Editing a nanobody against ATP--cob(I)alamin adenosyltransferase

The target is ATP--cob(I)alamin adenosyltransferase: MIIDHRQFPLVWLHYRPAVGQDDPFAQLDALLQRQQPFVLVTADVPGEQPQPKEDSQASLKQASLWMKQNKQALRRWIKASIVIAPDAEAQARVEAFADGYQKFWGYPLLHCASVEAASARVDSLLSRAPATRHNG

The starting nanobody is: EVQLVESGGGLVQPGGSLRLSCAASGFTFSDYDFHWVRQAPGKGLEWIGRISDKGSTIYAPSLKSLVTISRDNSKNTLYLQMNSLRAEDTATYYCVRRVLIINSFYLGHWGQGTTVTVSS

Predicted structure:
């Protein structure tokens, strides 16, 4: 997985096999340490990329340990993950994965039809306050 | 610890029907969503559909009229009913619990798979 944070707080994810020692959780640690809200965006639709069964089991163990260590930060700083899903089949896959994604990661999995729609959605998600600001 | 075991695969004629089962153990079955996925020989993974912990279903649009996913929480068992089978439905079928890691959307606990062959 390649993480591109050059447009922070919009953070691109590209689900590609790692080349060499690519540790995506170390990169996510650095993003969480910024202590600023952000949104993940990807064009990689669930179920479209081949994943070896053996790699899936090892990756799940690693993700579960990392998630337990970072549970509060994930829920505080990542406002959503948005998948660019241009057709009905892609949208159905995202919707089918959305509840499990949120249960595991603590933030919602959403979809948009285009990069432009995703960018607008990122702006909307980051401008929302979870509570009215107290002036006092 | 977490175990998922698919069964019910085999040889079936075109136009036929088949019900696959996935027996689960080592966790509280009723708390989880489940997915069915398949892999045809020499091809990538194809997502079939999902059933939620509350029993609601979402299917791949191309398969929606041909498949039904159900669950029986009292038996810790997930089912895939397939109808009007064709040669292109020949694949290994997997049940998957808890899909989703940031680095892959369909990573989860996988069963070993059950093979369906559609042939005359």
């Amino acid at each position: 997985m390649i993480i591109d944070h050059r447009q922070f707080p919009l953070v691109w994810l590209h689900y590609r096999p790692a080349v060499g020692q690519d540790d995506p959780f170390a990169q996510l640690d650095a993003l969480l340490q910024r202590q600023q809200p952000f949104v993940l965006v990807t064009a990689d639709v669930p179920g479209e990329q081949p994943q070896p069964k053996e790699d899936s089991q090892a990756s799940l163990k690693q993700a579960s340990l990392w998630m337990k260590q970072n549970k509060q930060a994930l829920r505080r700083w990542i406002k959503a993950s948005i998948v660019i899903a241009p057709d009905a089949e892609a949208q159905a896959r995202v919707e089918a994965f959305a509840d499990g994604y949120q249960k595991f990661w603590g933030y919602p999995l959403l979809h948009c039809a285009s990069v432009e729609a995703a960018s607008a959605r990122v702006d909307s998600l980051l401008s929302r306050a979870p509570a009215t600001r107290h002036n006092g | 610890e977490v175990q998922l075991v698919e069964s019910g695969g085999g040889l079936v004629q075109p136009g036929g029907s088949l019900r696959l089962s996935c027996a689960a153990s080592g966790f509280t079955f009723s708390d989880y969503d489940f997915h069915w996925v398949r892999q045809a020989p020499g091809k990538g993974l194809e997502w079939i559909g999902r059933i939620s912990d509350k029993g609601s279903t979402i299917y791949a649009p191309s398969l929606k009229s041909l498949v039904t996913i159900s669950r029986d929480n009292s038996k810790n068992t997930l089912y895939l009913q397939m109808n009007s089978l064709r040669a292109e439905d020949t694949a290994t079928y997997y049940c998957v619990r808890r899909v989703l890691i940031i680095n892959s959307f369909y990573l989860g606990h996988w069963g070993q798979g059950t093979t369906v062959t559609v042939s005359s």

Every structure and binding effect here is predicted by computer, not measured.

Q: Is the nanobody with CDR3 edits L100K and F105P predicted to bind more tightly than the starting design?

A: No, predicted binding is weaker. A charge and a backbone-restricting proline replace two hydrophobic side chains. Neither version is placed reliably on the target, so contacts cannot explain the drop. The starting sequence remains the working design.

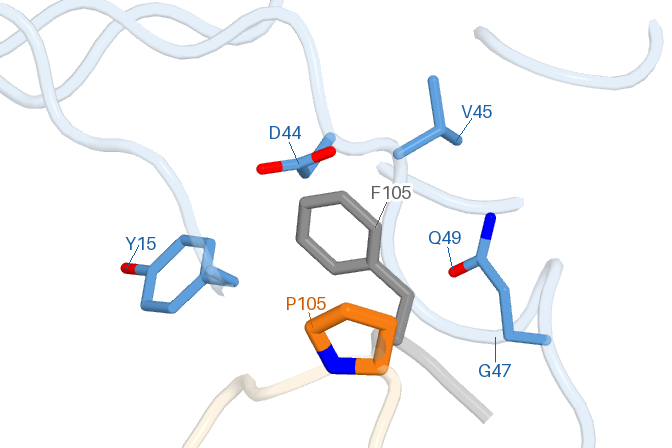
F105P with the binders overlaid near target Y15, D44 and V45, showing the old side chain in gray, the new in orange and target residues in blue. Throughout, dashed lines are the polar contacts of just the one model drawn; some don't hold up in repeat predictions, and the text doesn't count them.

Q: What do L100E, L107F and G108A do to predicted affinity?

A: They lower it. CDR3 gains an acid and an aromatic ring and loses a flexible glycine, but there is no trustworthy complex in which to judge their roles. The edits are dropped.

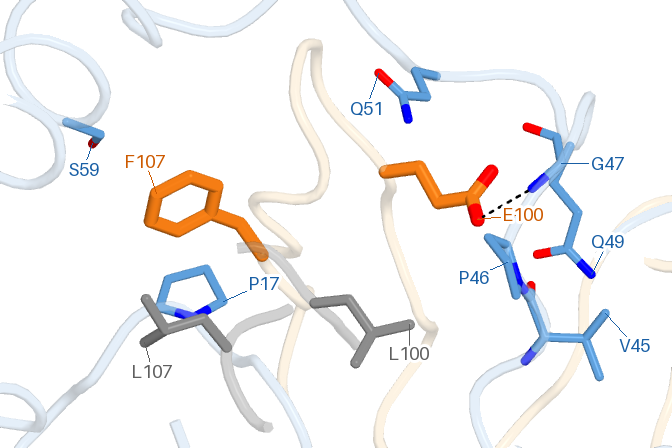
L100E and L107F, overlaid near target P46, G47 and Q49.

Q: Assume I58L and L107T are introduced. Is binding predicted to drop?

A: Yes, it is predicted to drop. One edit reshapes a hydrophobic side chain in CDR2, and the other makes a CDR3 position smaller and more polar. The binding geometry stays uncertain, and neither is kept.

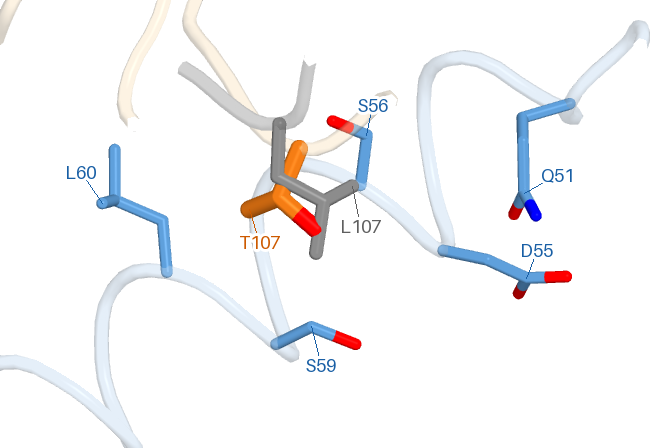
L107T beside target D55, S59 and L60.

Q: Would N103G and L107R be expected to give a better binder?

A: No, a worse one is predicted. Added flexibility and positive charge in CDR3 still leave no dependable interface to interpret. The working design is unchanged.

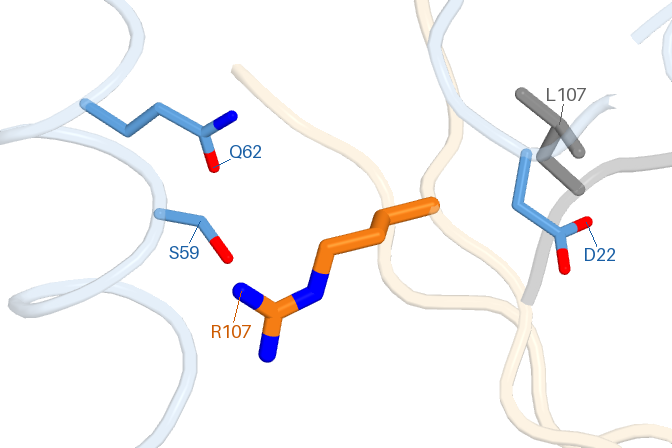
L107R, overlaid near target D22, S59 and Q62.

Q: How does the variant with D53L and I102L compare with the working design?

A: It is predicted to bind more weakly. CDR2 loses a negative charge, and a CDR3 side chain branches differently. With neither binder settled on the target, the cause is unknown. Both edits are discarded.

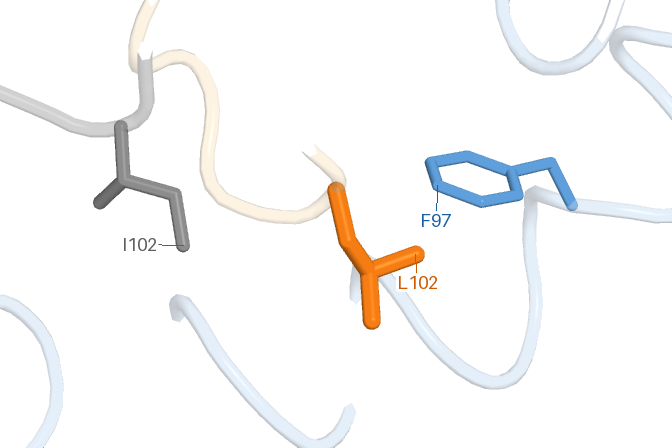
I102L, overlaid near target F97.

Q: Does the variant with R98P and S104R bind more tightly in the model?

A: Yes, it is predicted to bind far more tightly. The nanobody now takes a well-defined position, with CDR3 residue P98 against target F97 and R104 against target Y15. Proline offers a nonpolar ring to the aromatic F97 and may help fix the loop's shape, while arginine's long side chain suits lying along a tyrosine. Either edit or both could be responsible, and both enter the working design.

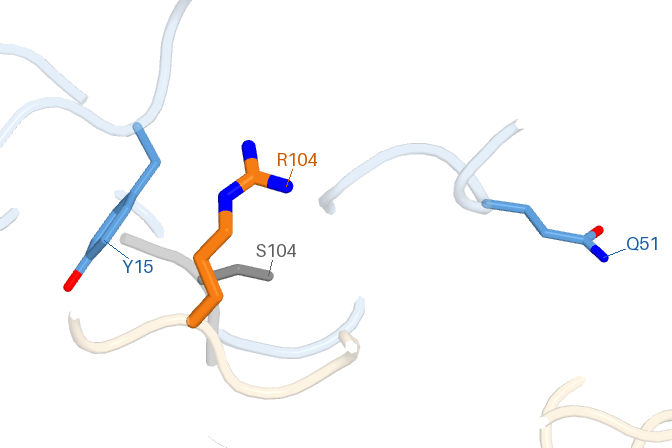
S104R beside target Y15 and Q51.

Q: What effect do H35A, R104G and G108D have on computed affinity?

A: They lower it sharply, and the binder's placement becomes uncertain. In the working design, CDR1 residue H35 rests on target A96 and F97, R104 lies on target Y15, and G108 has no lasting contact. Trimming the first two probably removes useful packing, while aspartate may disturb a backbone shape that glycine allows. None is kept.

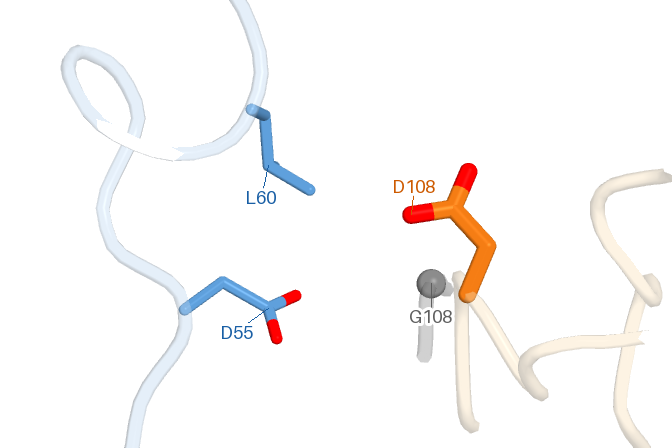
G108D, overlaid near target D55 and L60.

Q: Suppose H35I, I101Y and Y106L are made. Is binding predicted to fall?

A: Yes, it is predicted to fall steeply, with no reliable complex remaining. Beforehand, binder H35 meets target A96 and F97, I101 meets target L60, and Y106 only grazes target Q49 and P52. A branched isoleucine may fit poorly where the flat histidine sits, or tyrosine may be too bulky at 101. This round cannot separate those possibilities, and the working design stands.

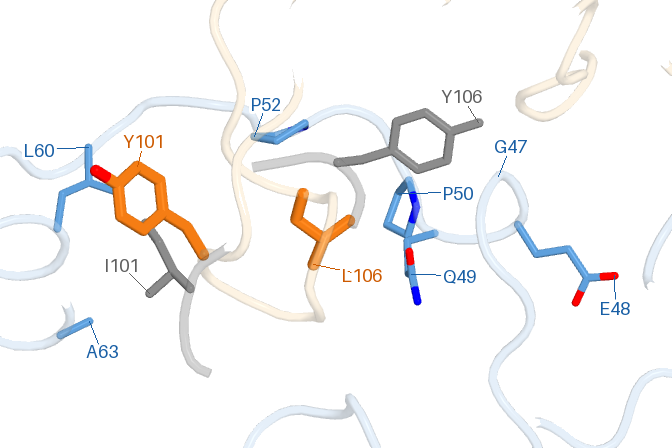
I101Y and Y106L, overlaid near target Q49, P52 and L60.

Q: Would ordering V99S, L100F and N103G be expected to yield a better binder?

A: Yes, a better one is predicted. Binder S99 touches target L60, whereas valine has no stable partner. Leucine at 100 reaches only target F104, but phenylalanine also covers target F97, G100 and Y101, plausibly because a broad ring suits this aromatic stretch of helix.

Binder N103 packs against target L13, Y101 and W105 and hydrogen-bonds to target Y15, Y101 and Y107. Glycine trades these for backbone hydrogen bonds to target S81 and Y101, perhaps letting the loop sit closer. Nearby, binder I101 gains contact with target Y15, and I102 bonds to that tyrosine through its backbone while exchanging target F25 for L28. Binder F105 loses target Y101. All three edits carry forward, with shared credit.

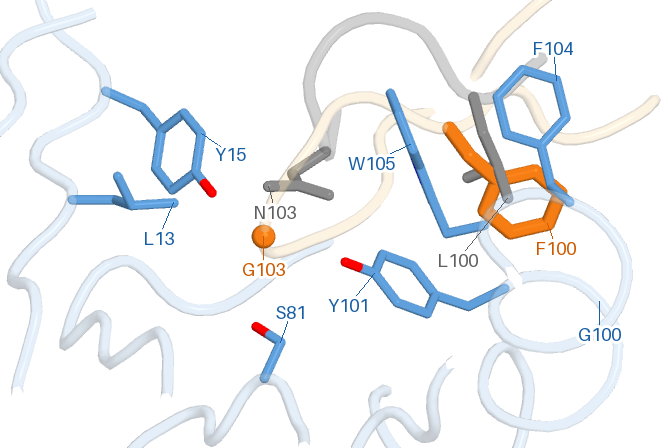
N103G and L100F among target S81, G100, Y101, F104 and W105.

Q: How does the I101L and F105P variant bind relative to the working design?

A: It is predicted to bind more tightly. Binder L101 preserves isoleucine's packing on target Y15 and its backbone hydrogen bond to target W105. P105 retains target P46, F97 and L109, gives up R93 and V94, and adds Y101. Elsewhere, binder R104 reaches target D44 and L107 reaches target G47, although S62 loses a hydrogen bond to target E89.

Proline may brace the loop while still filling a hydrophobic patch. F105P also appears in the weaker variant of the first round, so its value may depend on the surrounding sequence. Both edits are kept.

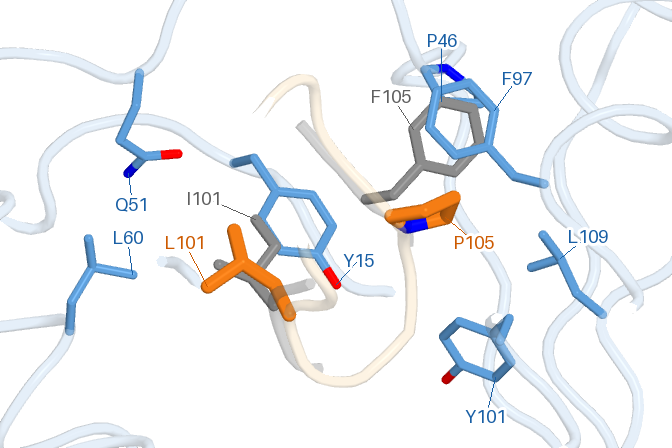
F105P and I101L among target Y15, P46, F97, Y101 and L109.

Q: Is a variant carrying K54G, Y106T and L107F predicted to hold the target more tightly?

A: Yes, predicted binding is tighter. Binder Y106 leans on target Q51, whereas the smaller threonine hydrogen-bonds to target D55 and packs against D55 and L60. Its hydroxyl and methyl groups seem well matched to an acid beside a leucine. Binder F107 keeps leucine's contacts with target G47 and F97 and adds P46, a good partner for an aromatic ring.

Binder L101 also gains target E54 and D55, and S62 recovers its bond to target E89. CDR2 position 54 makes no persistent contact before or after, so any contribution from it is unexplained. All three edits join the working design.

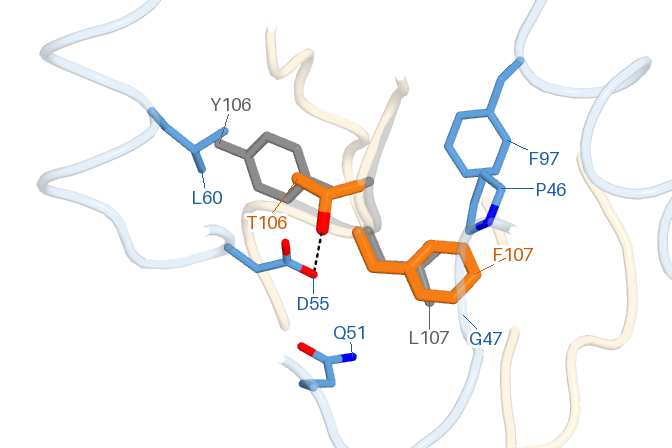
L107F and Y106T among target P46, G47, D55, L60 and F97.

Q: What do F100L, I102L and R104S do to modelled affinity?

A: They lower it greatly, and the binder no longer docks convincingly. In the working design, F100 covers target G100, Y101 and F104, and I102 nestles among target M1, L28, L40, W66 and W105. Binder R104 by now forms salt bridges with target D44 and D55. Losing a ring and a charge while reshaping a hydrophobic anchor probably weakens several sites together. The edits are rejected.

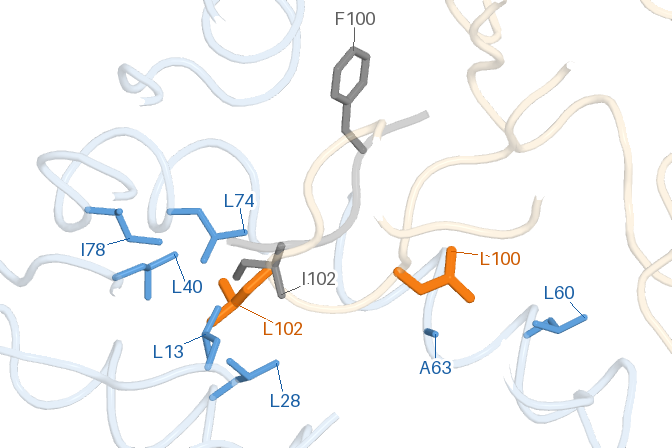
I102L and F100L with target L13, L28, L40 and L60.

Q: If R104S, P105G and F107L are introduced, is binding predicted to drop?

A: Yes, a drop is predicted. Binder S104 still packs against target Y15, keeps its backbone hydrogen bond there and bonds to the backbone of target D44, but it cannot form arginine's salt bridges. G105 merely brushes the patch that proline fills, and L107 keeps target G47 while losing P46 and F97.

Binder L101 also leaves target E54 and D55, and T106 loses its bond to target D55. A new contact between binder I58 and target A92 apparently cannot offset the lost charge pairing and packing. The working design stays.

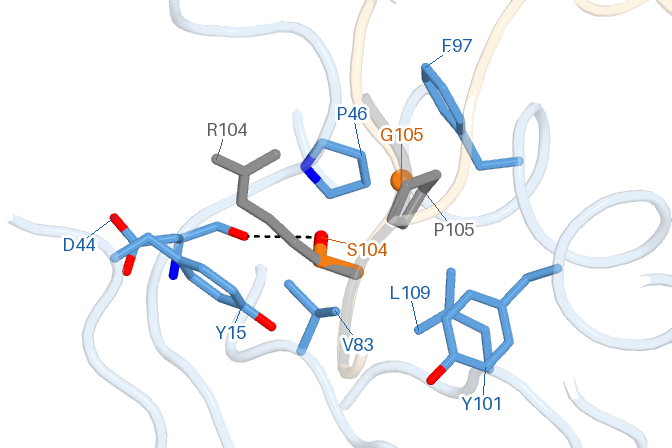
R104S and P105G among target Y15, D44, P46 and F97.

Q: Would P105M and T106W be expected to make a better binder?

A: No, a far worse one is predicted. Methionine keeps proline's contacts with target P46, F97 and L109 and adds Y101, though it restrains the backbone less. Tryptophan lies on target Y15, abandoning threonine's hydrogen bond to target D55 and its packing on D55 and L60. Binder L101 loses target Y15, E54 and D55, while W110 gains target Q51. The large indole may displace L101, although a looser loop could also matter. Neither edit is kept.

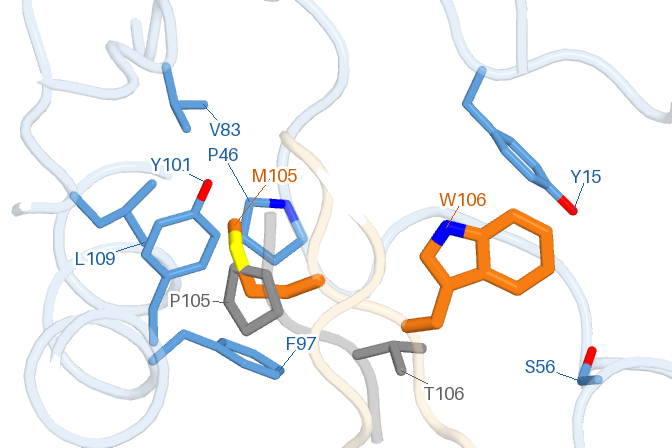
P105M and T106W among target Y15, P46, F97 and L109.

Q: How does the variant with F100L, R104K and H109S bind compared with the working design?

A: It is predicted to bind more weakly. Binder L100 touches target F104 but misses G100 and Y101. K104 keeps the contacts with target Y15 and the packing on D44, yet lacks the salt bridges, suggesting that arginine's reach and forked tip matter beyond charge alone. S109 loses histidine's hydrogen bond and packing with target Q57. Binder H35 also slips off target A96, and L101 off target E54 and D55. These edits are set aside.

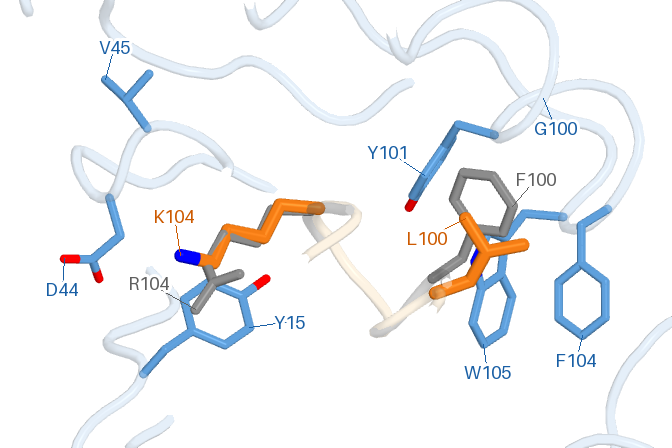
R104K and F100L among target Y15, D44, Y101 and F104.

The best design overall carries K54G, R98P, V99S, L100F, I101L, N103G, S104R, F105P, Y106T and L107F, and is predicted to bind far better than the start.

Its sequence is: EVQLVESGGGLVQPGGSLRLSCAASGFTFSDYDFHWVRQAPGKGLEWIGRISDGGSTIYAPSLKSLVTISRDNSKNTLYLQMNSLRAEDTATYYCVRPSFLIGRPTFGHWGQGTTVTVSS

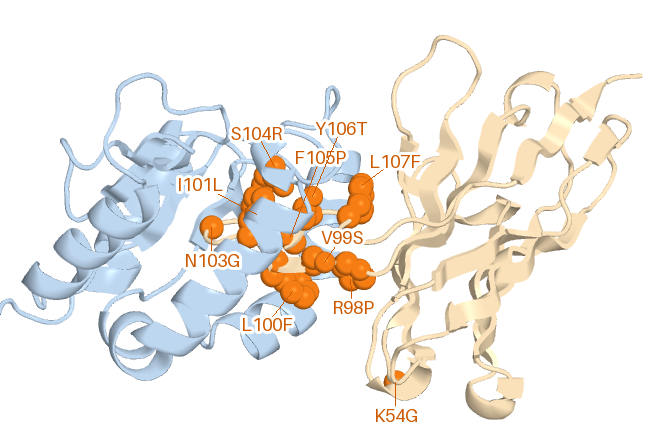
The whole final complex, with the target pale blue, the binder pale orange and side chains that differ from the start as orange spheres.

Against this target, the predictions favor an interface carried mainly by CDR3, though the role of each residue is inferred from edits made in groups. They favor compact prolines at binder 98 and 105 against target F97, an aromatic ring at 100 against target Y101 and F104, and another at 107 against target P46. Aliphatic side chains suit 101 and 102, with glycine beside them at 103. The preferred polar partners are arginine at 104 for target D44 and D55, threonine at 106 for target D55, and histidine at 109 for target Q57.

Outside CDR3, binder H35, W47, R50 and I58 gather around target A96, and binder D53 pairs with target K103. The predictions disfavor combinations that replace binder H35 or R104, shrink the rings at 100 or 107, swap I102 for leucine, or give up P105 while adding bulk at 106.